Substitutions in a nanobody against a Lactiplantibacillus prophage protein

The target was a prophage protein from Lactiplantibacillus, or possibly one domain of it: MSKLPQILYFWNEDNELDHSEFFMTDDELPNPLPGNATPVAPTNGLYEPITWDGTTWNGTDKDEWLAAHPVPVPEPSEQDKTNAALMLQIAQNKTAQDQFNAQAMLAIAAQNGGTN

The binder began as this nanobody, numbered sequentially along the chain: QVQLQESGGGLVQAGGSLRLSCVASGRTSGIDLMVWFRQAPGKERKFVAAIGRRRIKYAESVKGRFTISRDNAKNTVHLQMNSLKPEDTAVYYCHSQPLRGPNSYWGKGTQVTVSS

The predicted pose of the binder on its target:
Amino acid sequence: MSKLPQILYFWNEDNELDHSEFFMTDDELPNPLPGNATPVAPTNGLYEPITWDGTTWNGTDKDEWLAAHPVPVPEPSEQDKTNAALMLQIAQNKTAQDQFNAQAMLAIAAQNGGTN
Amino acid sequence: QVQLQESGGGLVQAGGSLRLSCVASGRTSGIDLMVWFRQAPGKERKFVAAIGRRRIKYAESVKGRFTISRDNAKNTVHLQMNSLKPEDTAVYYCHSQPLRGPNSYWGKGTQVTVSS
């Protein structure tokens, strides 16, 4: 198998995660690295905005994030009922996908260099 | 959390064209990198093409014949395959590394068969 791409993660002027870019070999990485980029991947599950502190990526506090993104509590529409049925189907399919991803993660995780 | 679905494969005569699509669903926000790999029977999975935020790369064997493109509004990546050869016969997989988290995801693949 060809080697997987290597990835740099870029932050904006507020140190917030902004974008990433891929590179096919270590020789293609900028040298020196840009002052606003790191090969360190953000960990899974961080709430936005995600900020770089000079060493690691930090997420917004969960309670603070939830307070800023309230979930409306409406009566279910017909579309809501249809969406709920679709979400159930997605959840069932997710079990199959998680099994596939778990197998793939064992093969790929070391190549992607993601430590959390 | 991310599911990838390939489509567009099939049987085509040498010299023909096919257009593959990879649709991402689930938690798709922040997906910058999409990669096509292919695997012929009994062979290793090999890199075909990658599209990042600002970069596109092709394997040498497909340069000039294949074009990768992205429709971010539909979370879809396309691989336009022209001037197909029997050696392009393989299962084509899409692969994604989301901006958030170290996990990577693979589609189930779509068969491309090029007859001489």
């Amino acid at each position: 198998m060809s080697k997987l791409p290597q990835i740099l993660y870029f932050w904006n002027e507020d140190n917030e995660l902004d974008h990433s870019e891929f590179f096919m070999t270590d020789d293609e990485l900028p040298n020196p690295l840009p002052g606003n980029a790191t090969p360190v991947a953000p960990t899974n599950g961080l709430y936005e905005p995600i900020t770089w502190d000079g060493t690691t990526w930090n997420g917004t506090d969960k309670d603070e994030w939830l307070a800023a993104h309230p979930v409306p509590v409406p009566e279910p529409s017909e579309q809501d009922k249809t969406n709920a049925a679709l979400m159930l189907q997605i959840a069932q399919n997710k079990t199959a996908q998680d099994q596939f991803n778990a197998q793939a993660m064992l093969a790929i995780a070391a190549q992607n260099g993601g430590t959390n | 959390q991310v599911q990838l679905q390939e489509s567009g494969g099939g049987l085509v005569q040498a010299g023909g064209s096919l257009r593959l699509s990879c649709v991402a669903s689930g938690r798709t926000s922040g997906i910058d990198l999409m990669v096509w790999f292919r695997q012929a029977p009994g062979k290793e999975r090999k890199f075909v093409a990658a599209i990042g935020r600002r970069r596109i790369k092709y394997a040498e064997s497909v340069k000039g014949r294949f074009t990768i493109s992205r429709d971010n509004a539909k979370n879809t990546v396309h691989l336009q395959m022209n001037s197909l050869k029997p050696e392009d016969t393989a299962v084509y997989y899409c692969h994604s590394q989301p901006l958030r988290g170290p996990n990577s995801y693979w589609g189930k693949g779509t068969q491309v068969t090029v007859s001489s």

All structures and outcomes described here were computed, and none was confirmed by experiment.

Design 1. S29D/N103D scored far above the starting sequence. In the binder's CDR3 loop, N103 had only grazed target N44, whereas D103 hydrogen-bonded to it, a carboxylate being a good acceptor for an asparagine amide. In CDR1, S29 had no consistent partner, and D29 sat near the like charge of target E48. Binder Q97 also gained a hydrogen bond to target Y9, and binder P102 settled against target N44. The contacts made N103D the likelier source of the gain, but neither substitution was tested alone. Both were kept in the parent sequence, the running best on which the next design was built.

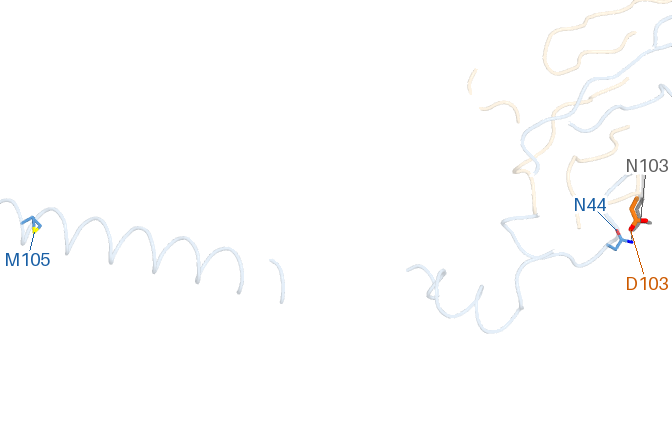
N103D beside target N44 and M105, with the old side chain in gray, the new one in orange and target residues in blue. In every panel, a dashed line is a polar contact in that particular model; the description keeps to bonds found in a majority of the models.

Design 2. L99F was predicted to diminish binding sharply. Leucine and phenylalanine at this CDR3 position both lay against target L17, H19 and S20, but binder R55 lost its backbone hydrogen bond to target E21. The larger, more rigid ring may have shifted the nanobody's seating without finding a new partner.

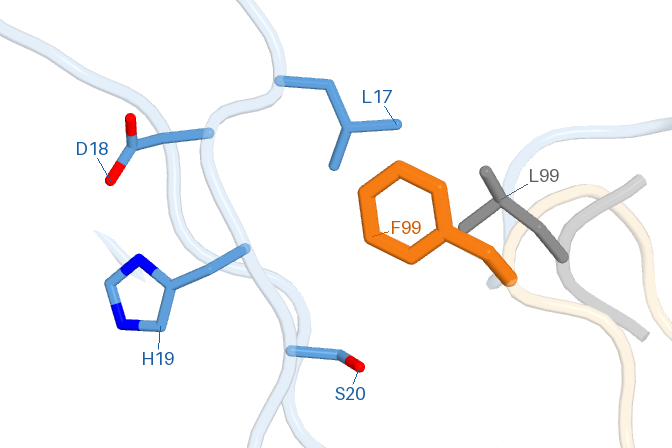
L99F near target L17, D18, H19 and S20, with the earlier binder superimposed on the new pose.

Design 3. With R55P/G101E, predicted affinity decreased greatly. R55, in CDR2, had rested on target E21, F22 and F23, made hydrogen bonds with E21 and the backbone of F22, and formed a salt bridge with E28. Binder G101, in CDR3, had only brushed target Y9 and A41 through N44. The variant could not be placed reliably, so its contacts were unknown. Proline lacks both arginine's charge and a backbone NH, making it a plausible cause, although G101E could also have contributed.

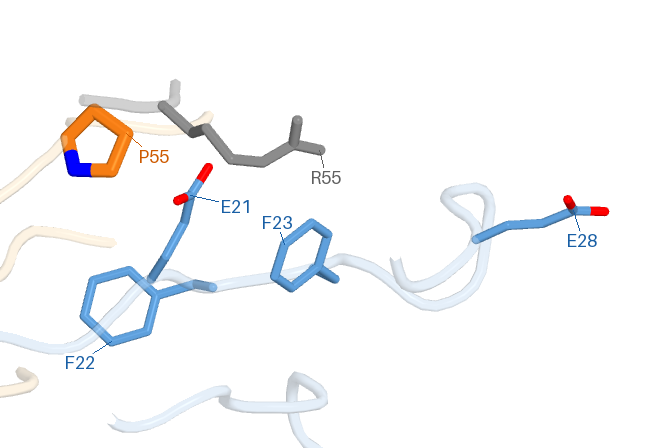
R55P with target E21, F22, F23 and E28.

Design 4. K57D scored far below the parent sequence. This CDR2 lysine had laid its side chain against target F22 and M24 while forming a salt bridge with target E28. Aspartate preserved the packing but put a negative charge near E28. Turning an attraction into a repulsion was the most likely explanation for the loss.

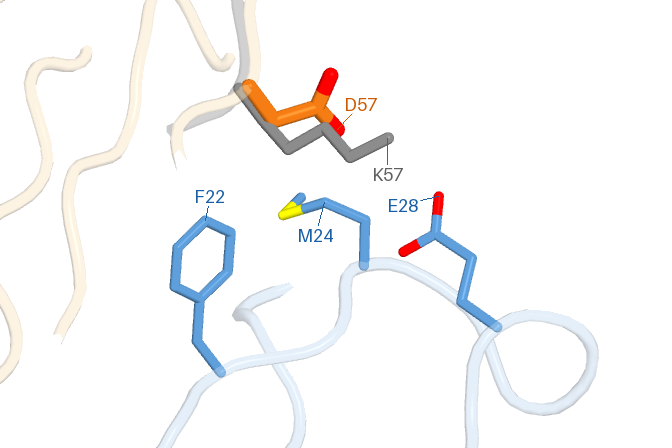
K57D with target F22, M24 and E28.

Design 5. R53K caused a large decrease in predicted affinity. The CDR2 lysine still leaned on target H19, as arginine had, but the backbone hydrogen bonds from binder positions 53 and 55 to target E21 disappeared. CDR3 contacts shifted too: binder P102 left target T43 and N44, while binder L99, R100 and G101 picked up target Y9, L46 and P42, respectively. Positive charge alone was evidently insufficient, suggesting a role for arginine's reach or its flat guanidinium group.

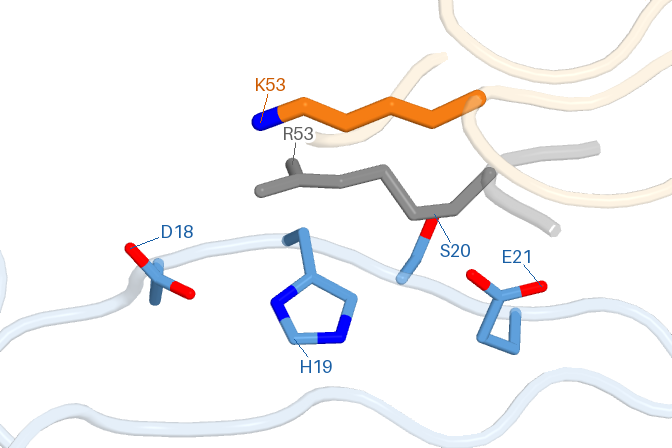
R53K alongside target D18, H19, S20 and E21.

Design 6. D32N was predicted to diminish binding severely. In CDR1, D32 had hydrogen-bonded to both the backbone and the side chain of target S20, whereas the variant yielded no dependable binding geometry. Asparagine is nearly the same size as aspartate, but it is neutral and replaces an accepting oxygen with a donating NH2. The site probably depended on the full carboxylate.

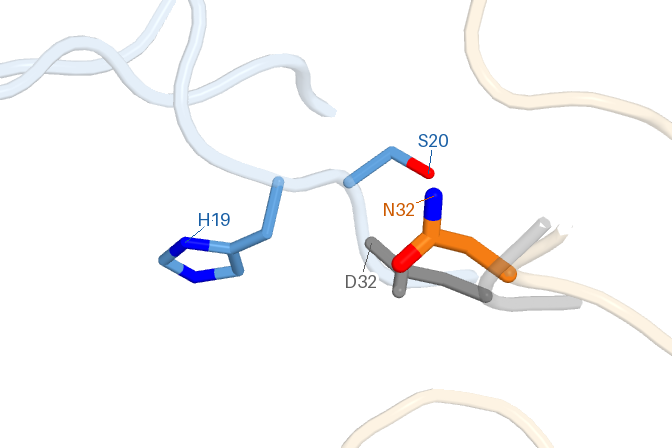
D32N next to target H19 and S20.

Design 7. L33Y/V35Y scored far below the parent sequence. These CDR1 residues had made hydrophobic contacts, L33 with target I7 and F22, and V35 with target P5. The modelled placement of the variant was too uncertain to interpret. Bulky tyrosines may have crowded a patch suited to smaller aliphatic side chains, though their individual effects could not be separated.

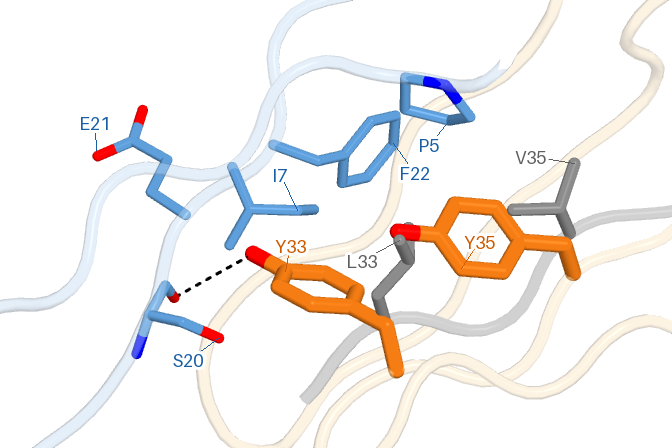
L33Y/V35Y with target P5, I7, S20, E21 and F22.

Design 8. Predicted affinity decreased steeply with R53K/L99F. This time binder K53 retained arginine's contact with target H19 and its backbone hydrogen bond to target E21. Binder F99 touched target L17 and H19 but no longer S20. Elsewhere, binder D32 lost its bond to the side chain of target S20, and framework residue W106 came away from target M1. Each substitution had already been costly alone, and neither rescued the other, even with the E21 bond intact.

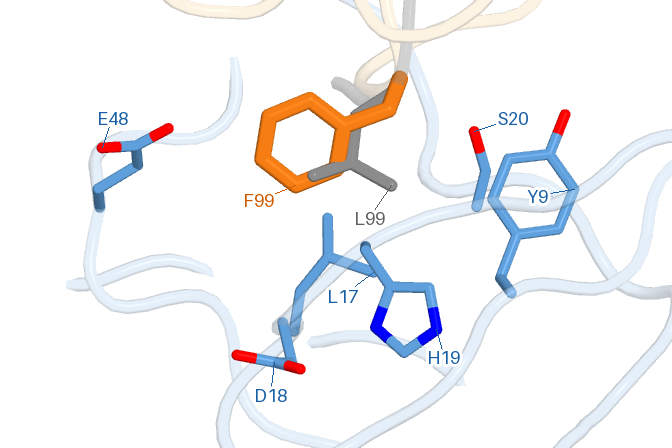
L99F, from R53K/L99F, among target Y9, L17, D18, H19, S20 and E48.

Design 9. Q97W/G101D was predicted to diminish binding. In CDR3, Q97 had touched target I7 and hydrogen-bonded to target Y9; tryptophan spread over target L4, P5 and I7 but gave up that bond. Binder D101 pressed against target N44, which glycine had merely skimmed. Meanwhile, binder D103 lost its hydrogen bond to N44, and binder H95 lost contact with target L4. The added packing apparently did not repay the interactions it displaced, but neither substitution could be singled out.

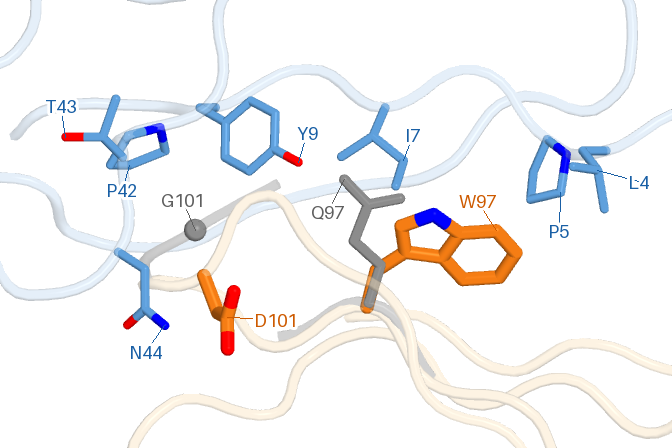
Q97W/G101D with target L4, P5, I7, Y9 and P42 through N44.

Design 10. G101S was predicted to boost binding. Where glycine had made only glancing contact with target Y9 and the loop from A41 to N44, serine formed a hydrogen bond to N44. Its small hydroxyl side chain seemed to add a polar interaction without displacing those of its neighbours. G101S joined S29D/N103D in the parent sequence.

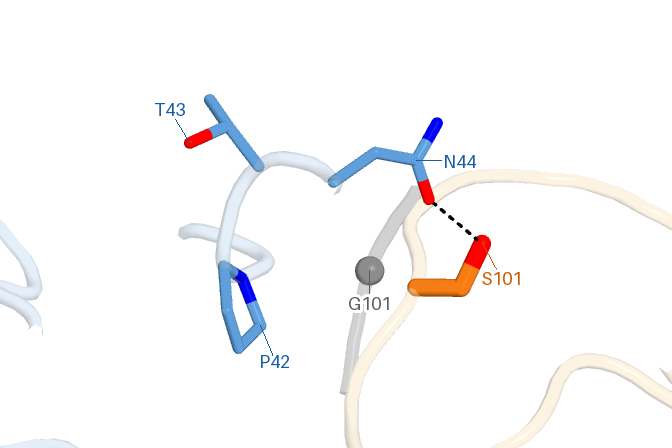
G101S beside target P42, T43 and N44.

Design 11. Q97R left predicted affinity essentially unchanged. Arginine kept glutamine's contact with target I7 but lacked the hydrogen bond to target Y9. That bond therefore looked dispensable, and its loss alone probably did not explain design 9. A long, flexible side chain against I7 may have been enough. The parent sequence retained Q97.

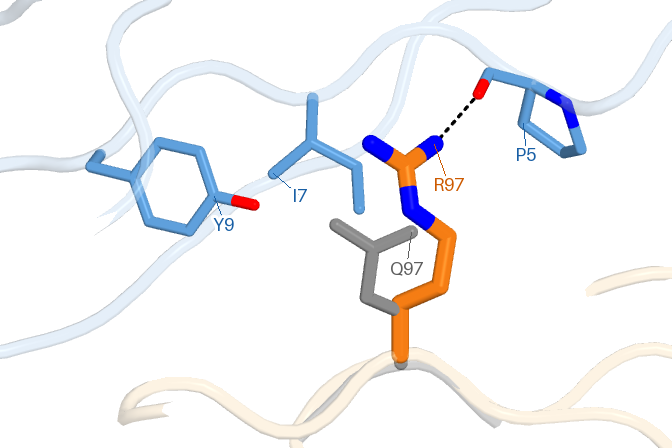
Q97R with target P5, I7 and Y9.

Design 12. R55Y/S101L scored far below the parent sequence. Tyrosine could not reproduce the salt bridge from binder R55 to target E28, and leucine lacked the hydroxyl with which binder S101 had engaged target N44. No trustworthy complex emerged, so it was unclear whether tyrosine could cover target E21 through F23 as arginine had. Either substitution, or both, could have been responsible.

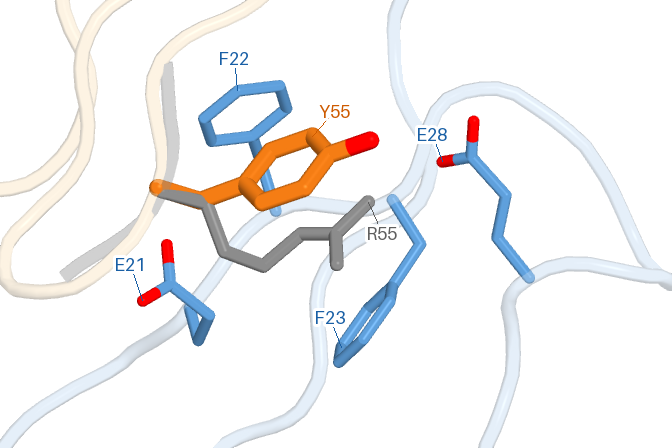
R55Y near target E21, F22, F23 and E28, with the variant superimposed on the earlier design's pose.

Design 13. R54Y scored about level with the parent sequence. Both residues hydrogen-bonded to target E21 through the binder's backbone. A main-chain contact can survive a large change of side chain, which probably explained why this CDR2 position tolerated losing its arginine. The substitution was not carried forward.

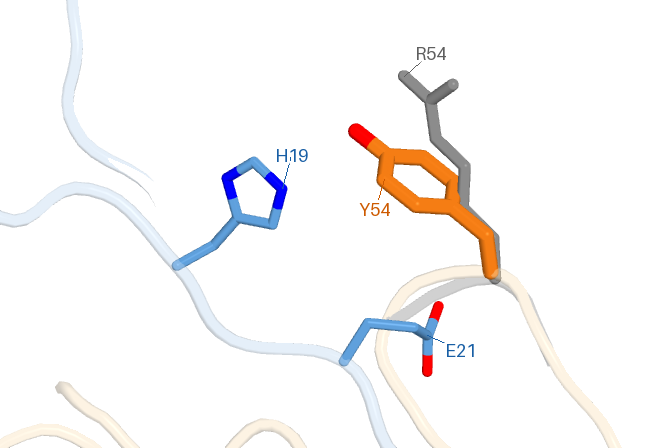
R54Y beside target H19 and E21.

Design 14. R53D/P102A was predicted to diminish binding greatly. Binder D53 only grazed target H19 and S20, giving up arginine's packing on H19, and binder positions 53 and 55 lost their backbone hydrogen bonds to target E21. The salt bridge between binder R27 and target E48 also disappeared. In CDR3, A102 traded proline's contact with target T43 for a main-chain hydrogen bond with target P42, while binder L33 and R54 gained packing against target P5 and H19, respectively. An aspartate may have been poorly suited to the acidic strand carrying target D18 and E21, though removing the proline could also have mattered.

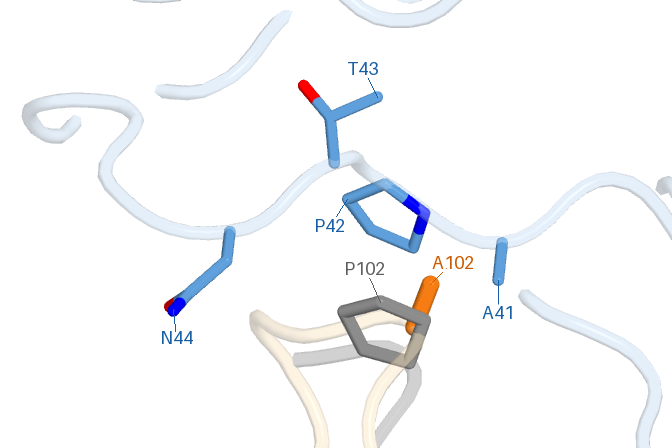
P102A with target A41, P42, T43 and N44.

Design 15. With I56F, predicted affinity stayed about the same. Isoleucine and phenylalanine alike made only marginal contact with target F22. Although this CDR2 position lay between the closely engaged R55 and K57, it seemed to offer a larger hydrophobic side chain little to bury. The parent sequence kept I56.

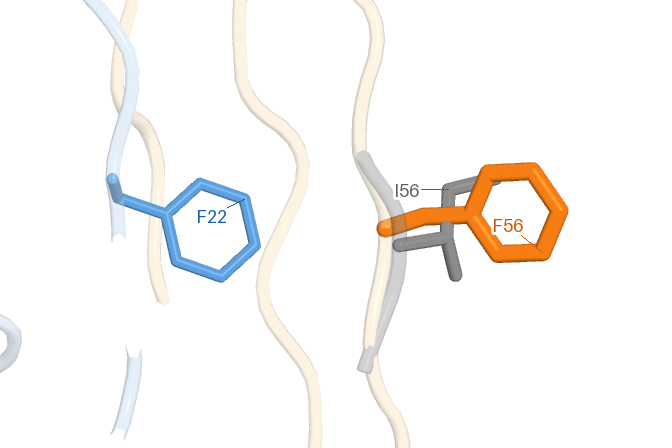
I56F near target F22.

Design 16. R53S/L99F brought a large decrease in predicted affinity. Binder S53 hydrogen-bonded to target E21 and the backbone of target S20, but lost arginine's packing on target H19. Binder F99 added target D18 to the partners leucine had. Binder L33 gained contact with target P5, while binder R27 lost its salt bridge to target E48. The new contacts evidently did not compensate, and because L99F had been costly alone, the share due to serine remained uncertain.

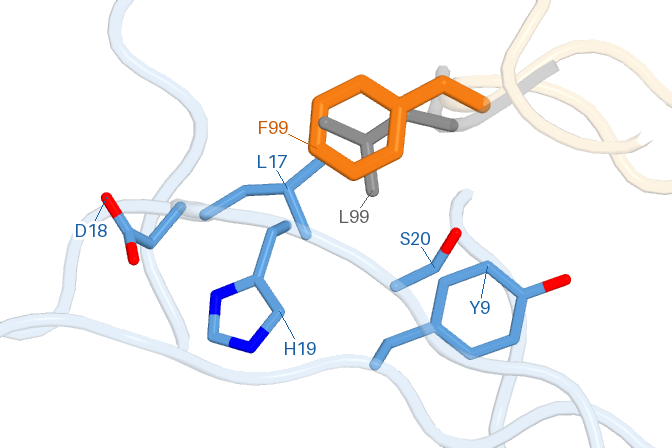
L99F, from R53S/L99F, among target Y9, L17, D18, H19 and S20.

Design 17. P102L scored far below the parent sequence. Proline had rested on target T43, whereas leucine reached target A41, P42 and T43 and made a backbone hydrogen bond to target N44. These richer contacts did not explain the result. One possibility was that proline's constrained backbone had helped hold CDR3 in a favourable shape.

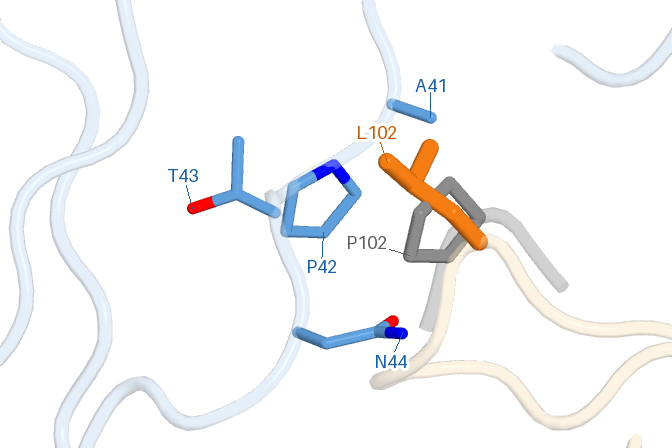
P102L with target A41, P42, T43 and N44.

The best sequence overall was design 10, carrying S29D/G101S/N103D: QVQLQESGGGLVQAGGSLRLSCVASGRTDGIDLMVWFRQAPGKERKFVAAIGRRRIKYAESVKGRFTISRDNAKNTVHLQMNSLKPEDTAVYYCHSQPLRSPDSYWGKGTQVTVSS

It scored far above the starting nanobody, and its interface was predicted with moderate confidence.

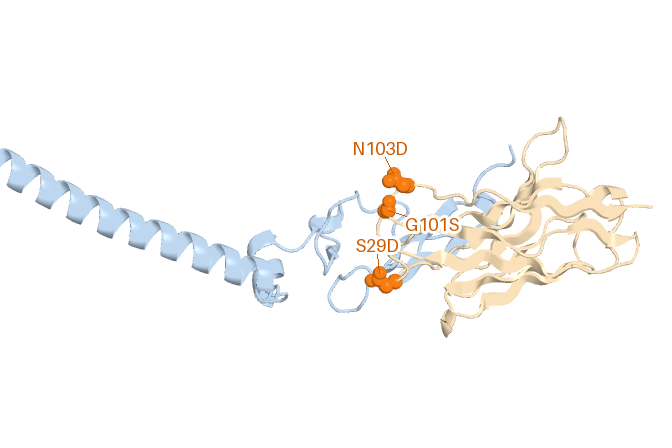
The final complex, with the target in pale blue, the binder in pale orange and the S29D/G101S/N103D side chains as orange spheres.

The predictions favoured a binder anchored along the target strand from D18 to F23 and at nearby E28. Single substitutions pointed to a carboxylate at binder position 32 for target S20, arginine at 53 against target H19, a positive side chain at 57 for target E28, and leucine over phenylalanine at 99. Binder R55 and the aliphatic L33 and V35 also looked worth preserving, although they were changed only in paired substitutions. Framework contacts with the target's N-terminus and salt bridges from binder R27 and R100 to target E48 rounded out the modelled interface, but those binder residues were never varied.

At target N44, the predictions favoured small hydrogen-bonding side chains in CDR3: serine at 101 and probably aspartate at 103, which was introduced only together with S29D, with proline retained between them. Binder positions 54, 56 and 97 each tolerated a substitution without a predicted gain. The changes to avoid were a negative charge facing target E28, aromatic bulk in place of well-packed aliphatic residues, and seemingly conservative swaps such as D32N and R53K at the anchoring positions.